# Side-chain swaps in an antibody Fv against a rhodanese domain-containing protein

The starting design is an antibody Fv that sits on a patch of helix and loop in a rhodanese domain-containing protein from Pseudomonadota. All structures and outcomes here are computed, with each effect inferred by comparing predicted interfaces.

Target sequence: MYFKKLGHILFFMMMMCFSVVSNAETVWIDVRSAVEHSIDNIEGDARISHDDIVAGVSEIFPDKNTDIRLYCRSGNRAGKAILALKDAGYTNVSNAGGINDARRERGLN

Starting Fv: VH: QVQLVQSGAEVKKPGASVKVSCKASGYDFTKYQLHWVRQAPGQGLEWMGYIFPKFYYIKYNEKFKGKATMTSDTSASTAYMELSSLRSDDTAVYYCARHTSSGKTVDFYWGQGTTVTVSS VL: DIVMTQSPSTLSASVGDRVTITCKASQSVSKRLAWYQQKPGKAPKLLISDASNLQSGVPSRFSGSGSGTEFTLTISSLQPDDFATYFCQQLLNRPLTFGQGTKLEIK

In silico complex, binder last:
């Protein structure tokens, strides 16, 4: 009886947490330069330089809980952009490394 | 001063395609989102998606993926929406609208609408 | 998708009446909500942004309130020009969904 009650509470809390997280579409952002983007890019992903990341993200993805994955050439500029987004209140931002890392994660060519 | 001028009404047969244009003036075309909204006869408004030229970003409502193709020509300050494989239930008025999000304020400037009629 | 539900669907009222239109979101949209007025054959006209911000040129008899999941548009004293259809739209998450509309008719 006690174990059943605890299991139901944990299941309900997990369902509520899952519902909040699972409804968020992951957005992918290329933080490389316009020149790099013009040579090679992942179709459909926004390109917003790391210097412009807070302004651009706030205009496109105003929900501070948006699940955002950033990529650049090797991951360094994405790291800078993550710090700026966290300072601006975005709580669900992460580094996807370079553009080829982002492709592999998504099963793209 | 901001203006969005859309192309004229279109009558099409099922299976055809149509390309609606939205020419912008009075602002920097690349710095704002340009949205497409449709309204079927006697129906409410339905958001179709937007293009954000500055950031190379297009977001479609999932319902219209494969139906609608949004493009822009920044040198002409013109957005386009092409509807493919037209069906009678694609009959609607199609609006373009410029979205602004200056700070926390949202504002739309609307085109006059383009009526697309699909009938056999 | 965030479902926006307006009530009532149709509202009959007289000039001078105070009316309230409600918009309910299926999940929180914070204050990212707009109200529009639409007359037959015309594009929608923005009245209220961010739940409560009255747009320039909109009469002060219009007001908006709410946050999260429940929002209201209030017209304090109806004028003949106010008979139209009203829509809410959430602007937090894509797709940027509209309410089904409220037709405000003369009694």
């Amino acid at each position: 009886m006690y174990f059943k009650k605890l299991g139901h509470i944990l299941f309900f809390m997990m369902m509520m947490c899952f519902s909040v997280v699972s409804n968020a579409e992951t957005v992918w952002i290329d933080v490389r330069s316009a020149v790099e983007h013009s040579i090679d890019n992942i179709e459909g992903d926004a390109r917003i330089s790391h210097d412009d990341i807070v302004a651009g993200v706030s205009e496109i993805f105003p929900d501070k809980n948006t699940d955002i994955r950033l990529y650049c050439r090797s991951g360094n500029r994405a790291g800078k952009a993550i710090l700026a987004l966290k300072d601006a209140g975005y709580t669900n931002v992460s580094n996807a490394g370079g553009i080829n890392d982002a492709r592999r994660e998504r099963g793209l060519n | 001063q901001v203006q969005l001028v859309q192309s004229g009404a279109e009558v099409k047969k099922p299976g055809a395609s149509v390309k609606v244009s939205c020419k912008a003036s009075g602002y920097d075309f690349t710095k704002y989102q340009l949205h497409w909204v449709r309204q079927a006869p006697g129906q409410g408004l339905e958001w179709m998606g937007y293009i954000f030229p500055k950031f190379y970003y297009i977001k479609y409502n999932e319902k219209f993926k494969g139906k609608a193709t949004m493009t822009s020509d920044t040198s002409a300050s013109t957005a386009y929406m092409e509807l493919s494989s037209l069906r009678s239930d694609d009959t609607a008025v199609y609006y373009c609208a410029r979205h602004t999000s200056s700070g926390k304020t949202v504002d739309f400037y609307w085109g006059q609408g383009t009526t697309v009629t699909v009938s056999s | 998708d965030i479902v926006m539900t307006q009530s009532p669907s149709t509202l009959s009222a007289s000039v001078g009446d105070r009316v309230t239109i409600t918009c309910k979101a299926s999940q929180s949209v914070s204050k990212r909500l707009a109200w529009y007025q639409q007359k037959p054959g015309k594009a929608p006209k923005l009245l209220i942004s961010d739940a409560s911000n009255l747009q320039s040129g909109v009469p002060s008899r219009f007001s908006g309130s709410g946050s999260g999941t429940e929002f209201t548009l209030t017209i304090s004293s109806l004028q003949p020009d106010d008979f139209a259809t009203y829509f809410c739209q959430q602007l937090l998450n894509r797709p940027l969904t509209f309410g089904q509309g409220t037709k405000l008719e003369i009694k």

HC and LC mark the antibody's heavy and light chains, each numbered sequentially rather than by an antibody scheme. Residues without a chain label belong to the target.

The second heavy-chain loop, CDR-H2, makes most of the contact. HC F55 forms a backbone-to-backbone hydrogen bond with R47 and lies against I48, G56 and I60. HC F52 and HC Y57 also close around I60, while HC Y56 rests on H37 and R47. Salt bridges join HC K54 to D52 and HC K59 to E25, and HC Q33 hydrogen-bonds to the backbone of E59. From the light chain, LC L92 meets D63 and LC R94 meets F61.

This design is the first reference, and any variant that ranks higher takes over that role.

## 1. HC K31→L / HC K59→Y

The variant carrying HC K31→L / HC K59→Y is predicted to bind more weakly than the reference. HC K31 has no stable contact to lose, but a tyrosine cannot reproduce the salt bridge from HC K59 to E25. That is a plausible cost, though the variant cannot be placed reliably and neither swap is tested alone.

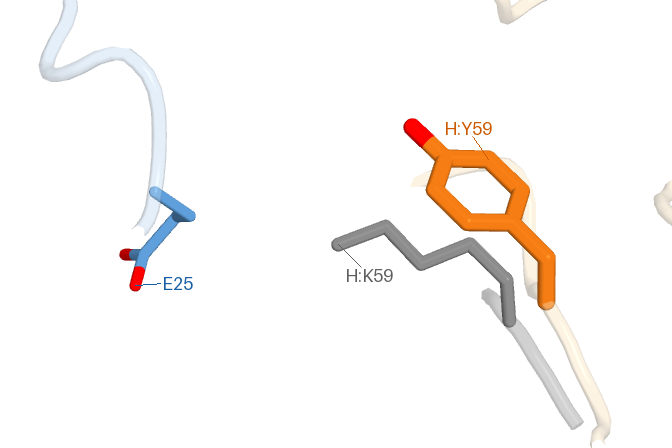
HC K59→Y beside target E25, with the old side chain in gray, the new one in orange and the target in blue. These views use one predicted model apiece and draw its polar contacts as dashes; only those that persist from model to model count as bonds in the text.

## 2. HC F55→Y

For HC F55→Y, the prediction is much tighter binding than the reference. The ring keeps its packing, the backbone bond to R47 survives, and the tyrosine now also touches D52 and hydrogen-bonds to it. The added hydroxyl seems to find a polar partner without sacrificing any hydrophobic contact. This variant becomes the reference.

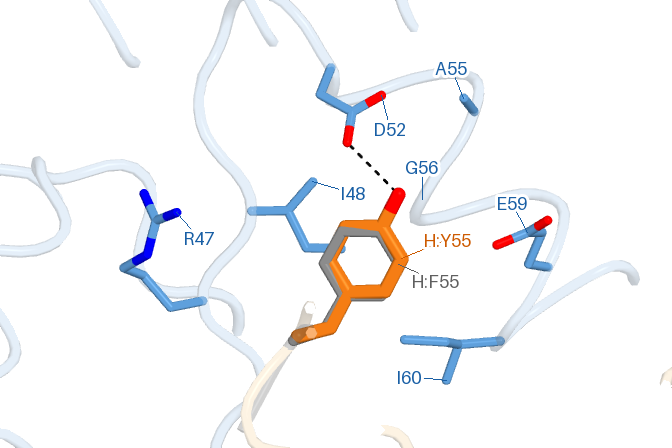
HC F55→Y among target R47, I48, D52, G56 and I60.

## 3. HC Y57→L

With HC Y57→L, the Fv ranks far below the reference in predicted binding. The tyrosine lies across A46 and I60, and with leucine no dependable binding pose emerges. Hydrophobicity alone is apparently not enough here, perhaps because a shorter, branched side chain cannot span both residues.

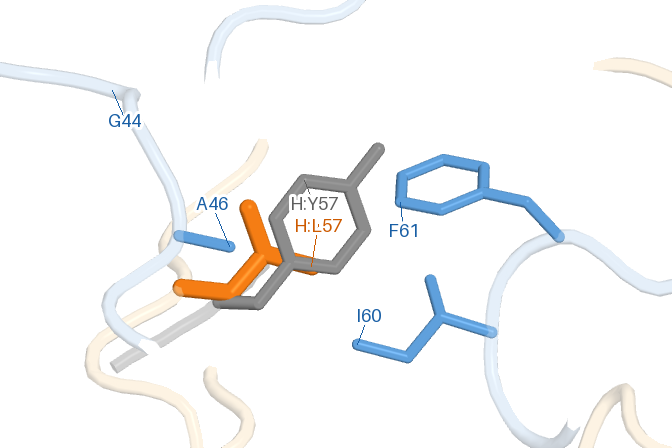
HC Y57→L with target G44, A46, I60 and F61.

## 4. HC Y55→H

The Fv with HC Y55→H is expected to fall far short of the reference. Its placement is uncertain, so I can only reason from what is removed. Histidine can form hydrogen bonds, but its smaller, more polar ring probably cannot both reach D52 and cover I48 and I60.

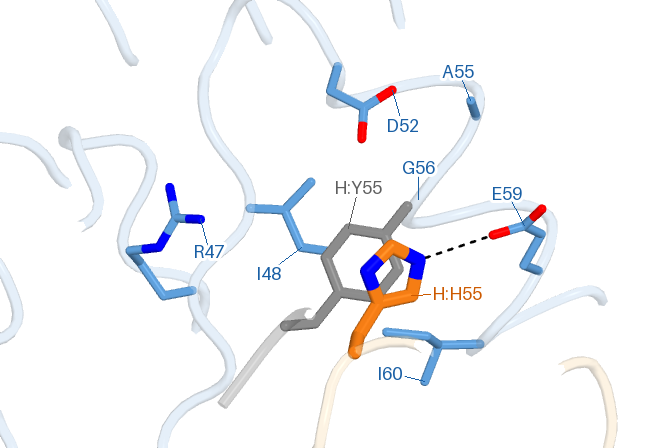
HC Y55→H near target R47, I48, D52, G56 and I60.

## 5. HC T30→S / HC S102→V

Next comes HC T30→S / HC S102→V, which is modelled to bind more strongly than the reference. HC position 30 makes no lasting contact either way. HC S102 grazes S58 and E59, whereas the valine grazes S58 and P62, and LC L92 picks up packing against D63. A small nonpolar group may suit the neighbouring proline, but these modest changes do not show which swap helps. Both are carried forward.

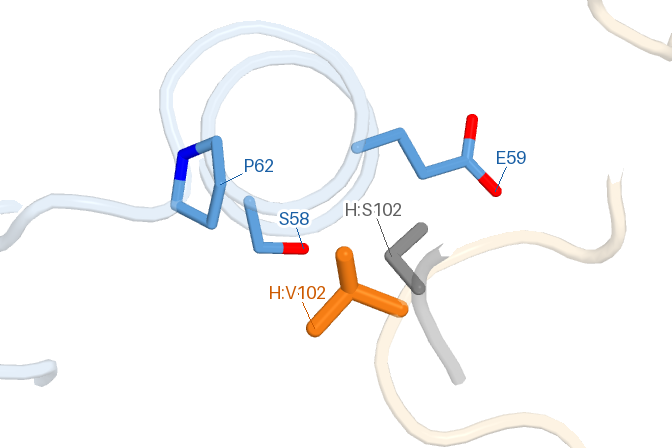
HC S102→V alongside target S58, E59 and P62.

## 6. HC F52→L / HC S101→R

For HC F52→L / HC S101→R, the computed result is looser binding than the reference. The leucine keeps the phenylalanine's contact with I60 but loses E59, and the arginine gives up the serine's hydrogen bond to E59 without finding a partner. HC Q33 gains a hydrogen bond to E59, while LC L92 comes off D63. Either swap could be responsible, and neither is kept.

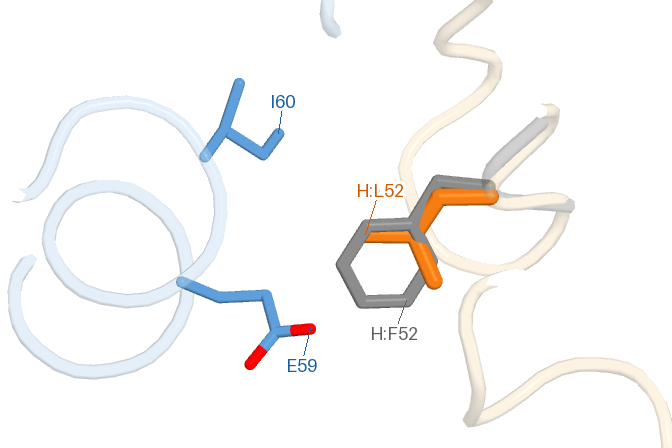
HC F52→L with target E59 and I60.

## 7. HC Y56→D

With HC Y56→D, predicted binding drops far below the reference. The tyrosine packs against H37, and the aspartate hydrogen-bonds to it instead. That bond seems poor compensation for the ring's surface, especially as a carboxylate is costly to desolvate and this face of the target is already acidic.

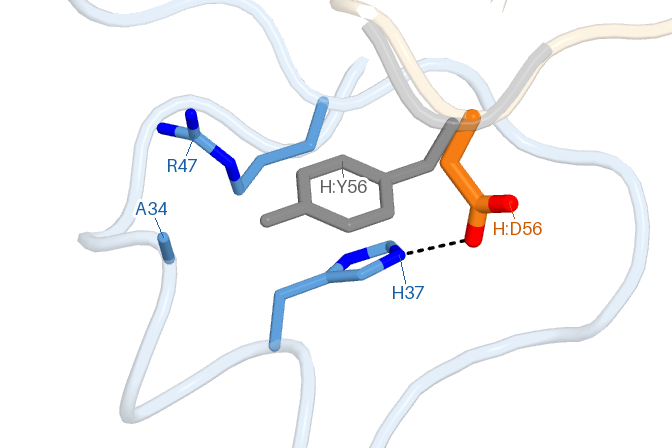
HC Y56→D beside target A34, H37 and R47.

## 8. HC Y56→L / LC R94→Y

The Fv with HC Y56→L / LC R94→Y is predicted to roughly match the reference. Leucine still rests on H37, and LC Y94 keeps the contact with F61 while adding a hydrogen bond to the I60 backbone. Both swaps may be neutral, or a gain may offset a loss. The reference is unchanged.

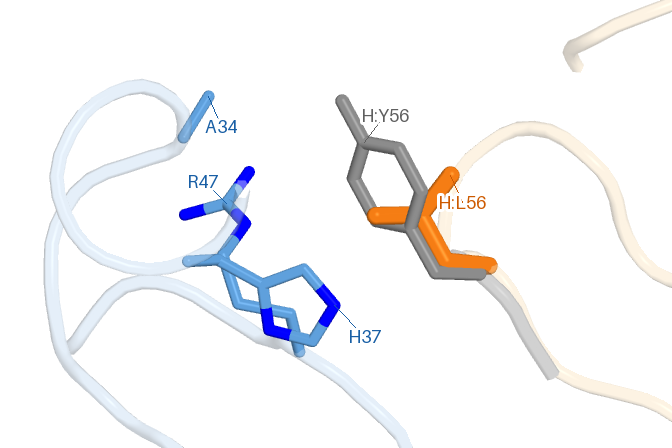
HC Y56→L with target A34, H37 and R47.

## 9. HC Y55→F

The reversion HC Y55→F is computed to bind much more weakly than the reference. Phenylalanine retains the backbone bond to R47 and the packing against I48, G56 and I60, losing only the contacts with D52. This mirrors variant 2 and again isolates the contribution of the hydroxyl.

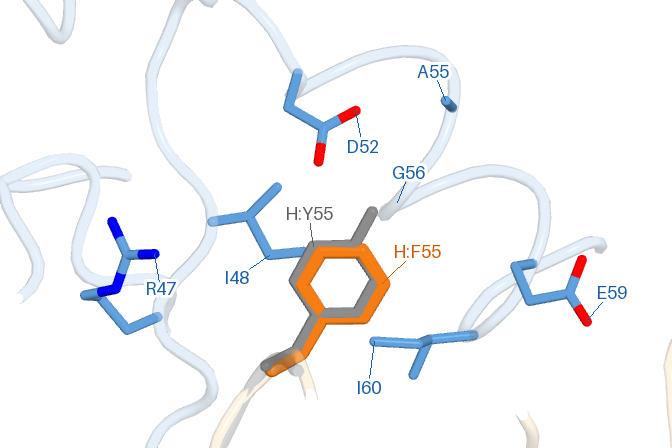
HC Y55→F among target R47, I48, D52, G56 and I60.

## 10. HC Q33→Y / HC Y55→Q

For HC Q33→Y / HC Y55→Q, the expectation is far looser binding than the reference. No trustworthy pose results. The swaps remove both the glutamine that bonds to the E59 backbone and the ring that covers I48 and I60. Given the other results at HC position 55, I suspect the lost ring, although a bulky HC Y33 may also contribute.

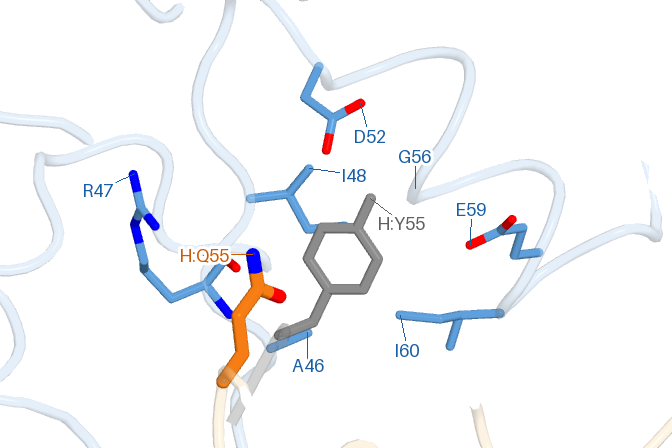
HC Y55→Q, with the variant laid onto the reference pose, near target R47, I48, D52 and I60.

## 11. HC Y56→G

With HC Y56→G, the Fv is predicted to rank far below the reference as a binder. Glycine leaves no side chain to rest on H37 and may make the loop more flexible, though the complex is too uncertain to inspect. Together with aspartate and leucine, it suggests that this position needs nonpolar bulk.

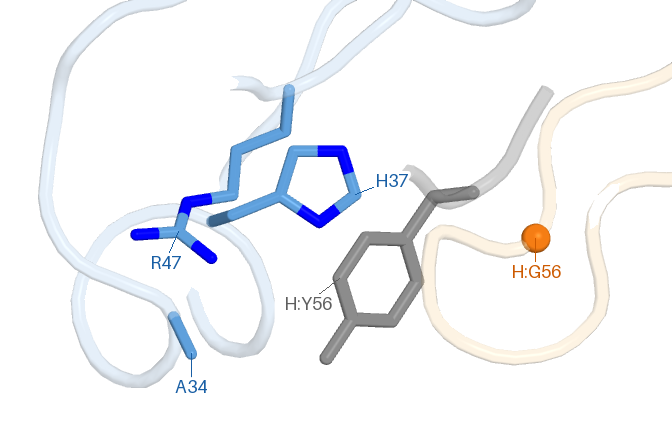
HC Y56→G, with the variant superposed on the reference pose, beside target A34, H37 and R47.

## 12. HC Q33→M

The Fv with HC Q33→M is expected to outbind the reference. Glutamine's hydrogen bond to the E59 backbone gives way to methionine packing against both E59 and I60. A flexible, nonpolar side chain of similar length plausibly extends the hydrophobic cluster around I60, and here that appears to be worth more than the bond. This variant becomes the reference.

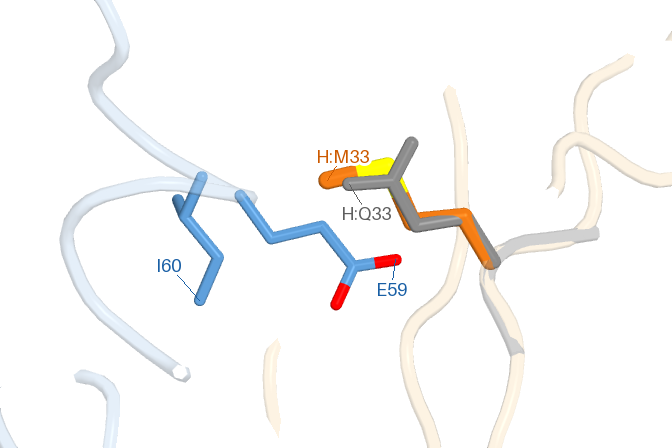
HC Q33→M with target E59 and I60.

## 13. LC L91→T

In the light chain, LC L91→T is modelled to bind much more weakly than the reference. The leucine only brushes P62, and threonine makes no persistent contact. However, LC R32 also loses its packing against P62, and LC N93 its hydrogen bond to D63. The leucine may therefore matter mainly by holding its neighbours in position.

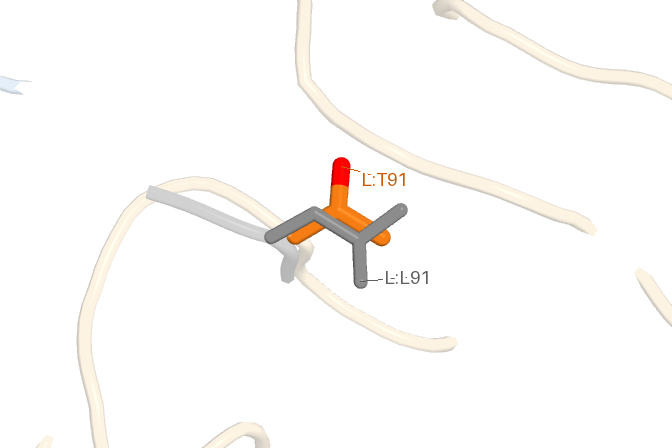
LC L91→T, with no target residue close enough to draw.

## 14. HC M33→W / HC Y57→H

For HC M33→W / HC Y57→H, the prediction is far looser binding than the reference. Both original residues touch I60, and the variant finds no convincing pose. Tryptophan may crowd the methionine's site, or histidine may cover A46 and I60 poorly, but the two effects cannot be separated.

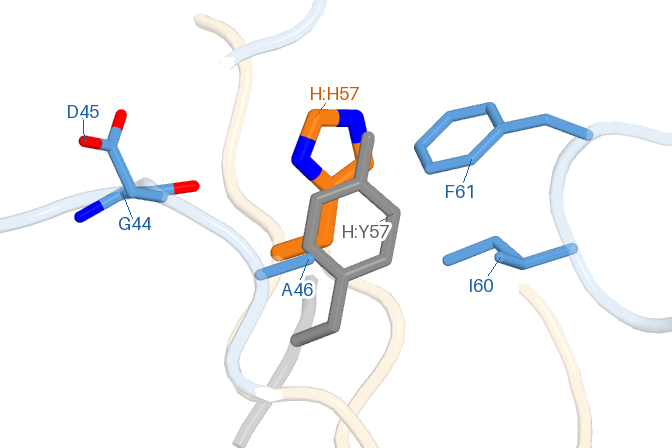
HC Y57→H near target G44, D45, A46, I60 and F61.

## 15. LC L91→W

With LC L91→W, computed binding falls below the reference. Tryptophan does not engage the target, LC R32 leaves P62, and both LC L92 and LC N93 leave D63, although HC Y57 gains contact with F61. Since a larger and a smaller residue both disturb these light-chain contacts, leucine's size and shape probably matter.

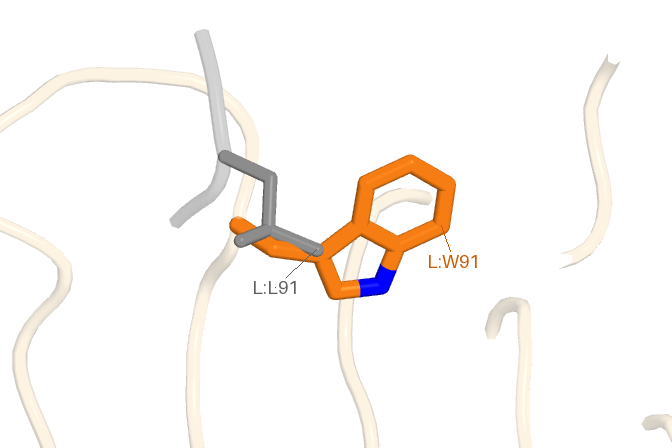
LC L91→W, with no target residue near enough to appear.

## 16. HC M33→I / HC H99→I

The Fv with HC M33→I / HC H99→I is predicted to underperform the reference. HC I33 touches E59 but no longer reaches I60, and HC I99 loses the histidine's glancing contact with E59. A new hydrogen bond from HC Y50 to the I60 backbone does not make up the difference. The shorter reach at HC position 33 is one possible cause, though the paired swap leaves this open.

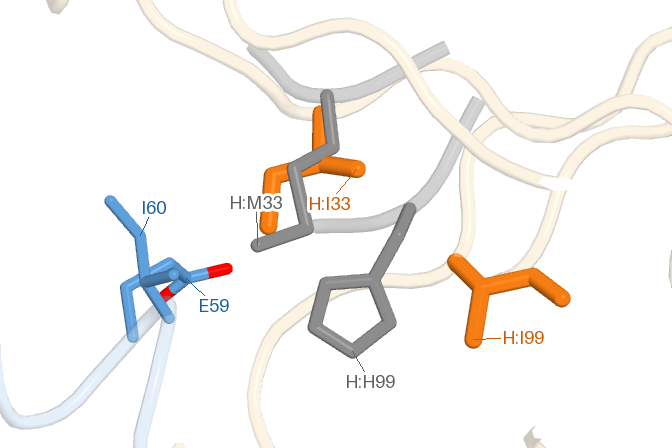
HC M33→I / HC H99→I with target E59 and I60.

## What this target wants from a binder

The best design is variant 12, which carries HC T30→S / HC Q33→M / HC F55→Y / HC S102→V. It ranks far above the start in predicted binding, and its interface is modelled with confidence.

Final Fv: VH: QVQLVQSGAEVKKPGASVKVSCKASGYDFSKYMLHWVRQAPGQGLEWMGYIFPKYYYIKYNEKFKGKATMTSDTSASTAYMELSSLRSDDTAVYYCARHTSVGKTVDFYWGQGTTVTVSS VL: DIVMTQSPSTLSASVGDRVTITCKASQSVSKRLAWYQQKPGKAPKLLISDASNLQSGVPSRFSGSGSGTEFTLTISSLQPDDFATYFCQQLLNRPLTFGQGTKLEIK

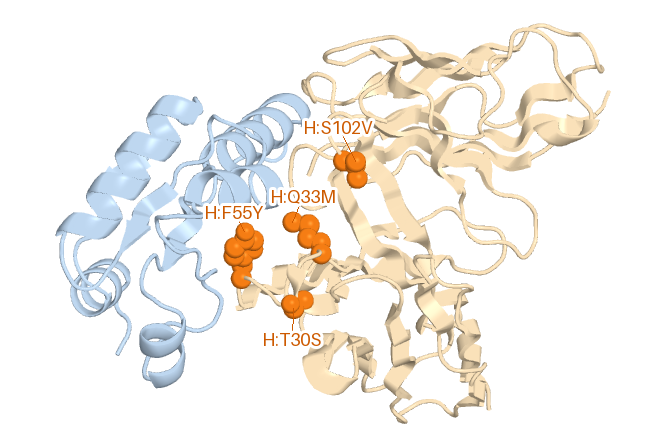
The whole final complex, with the target in pale blue, the Fv in pale orange and the side chains that differ from the start as orange spheres.

The predictions favor a nonpolar enclosure around target I60, built from HC M33 and the rings of HC F52, HC Y55 and HC Y57. The clearest preference is tyrosine at HC position 55, whose hydroxyl joins HC K54 in engaging D52. HC position 56 calls for a side chain that packs against H37: tyrosine, or possibly leucine.

On the light chain, the favored arrangement puts LC R94 on F61, LC R32 on P62, and LC L92 and LC N93 on D63, apparently supported by LC L91.

The predictions argue against shrinking the rings at HC positions 55 and 57, putting aspartate or glycine at HC position 56, and replacing LC L91 merely because it makes so little contact. They favor an extra hydrogen bond most clearly when the existing packing stays intact.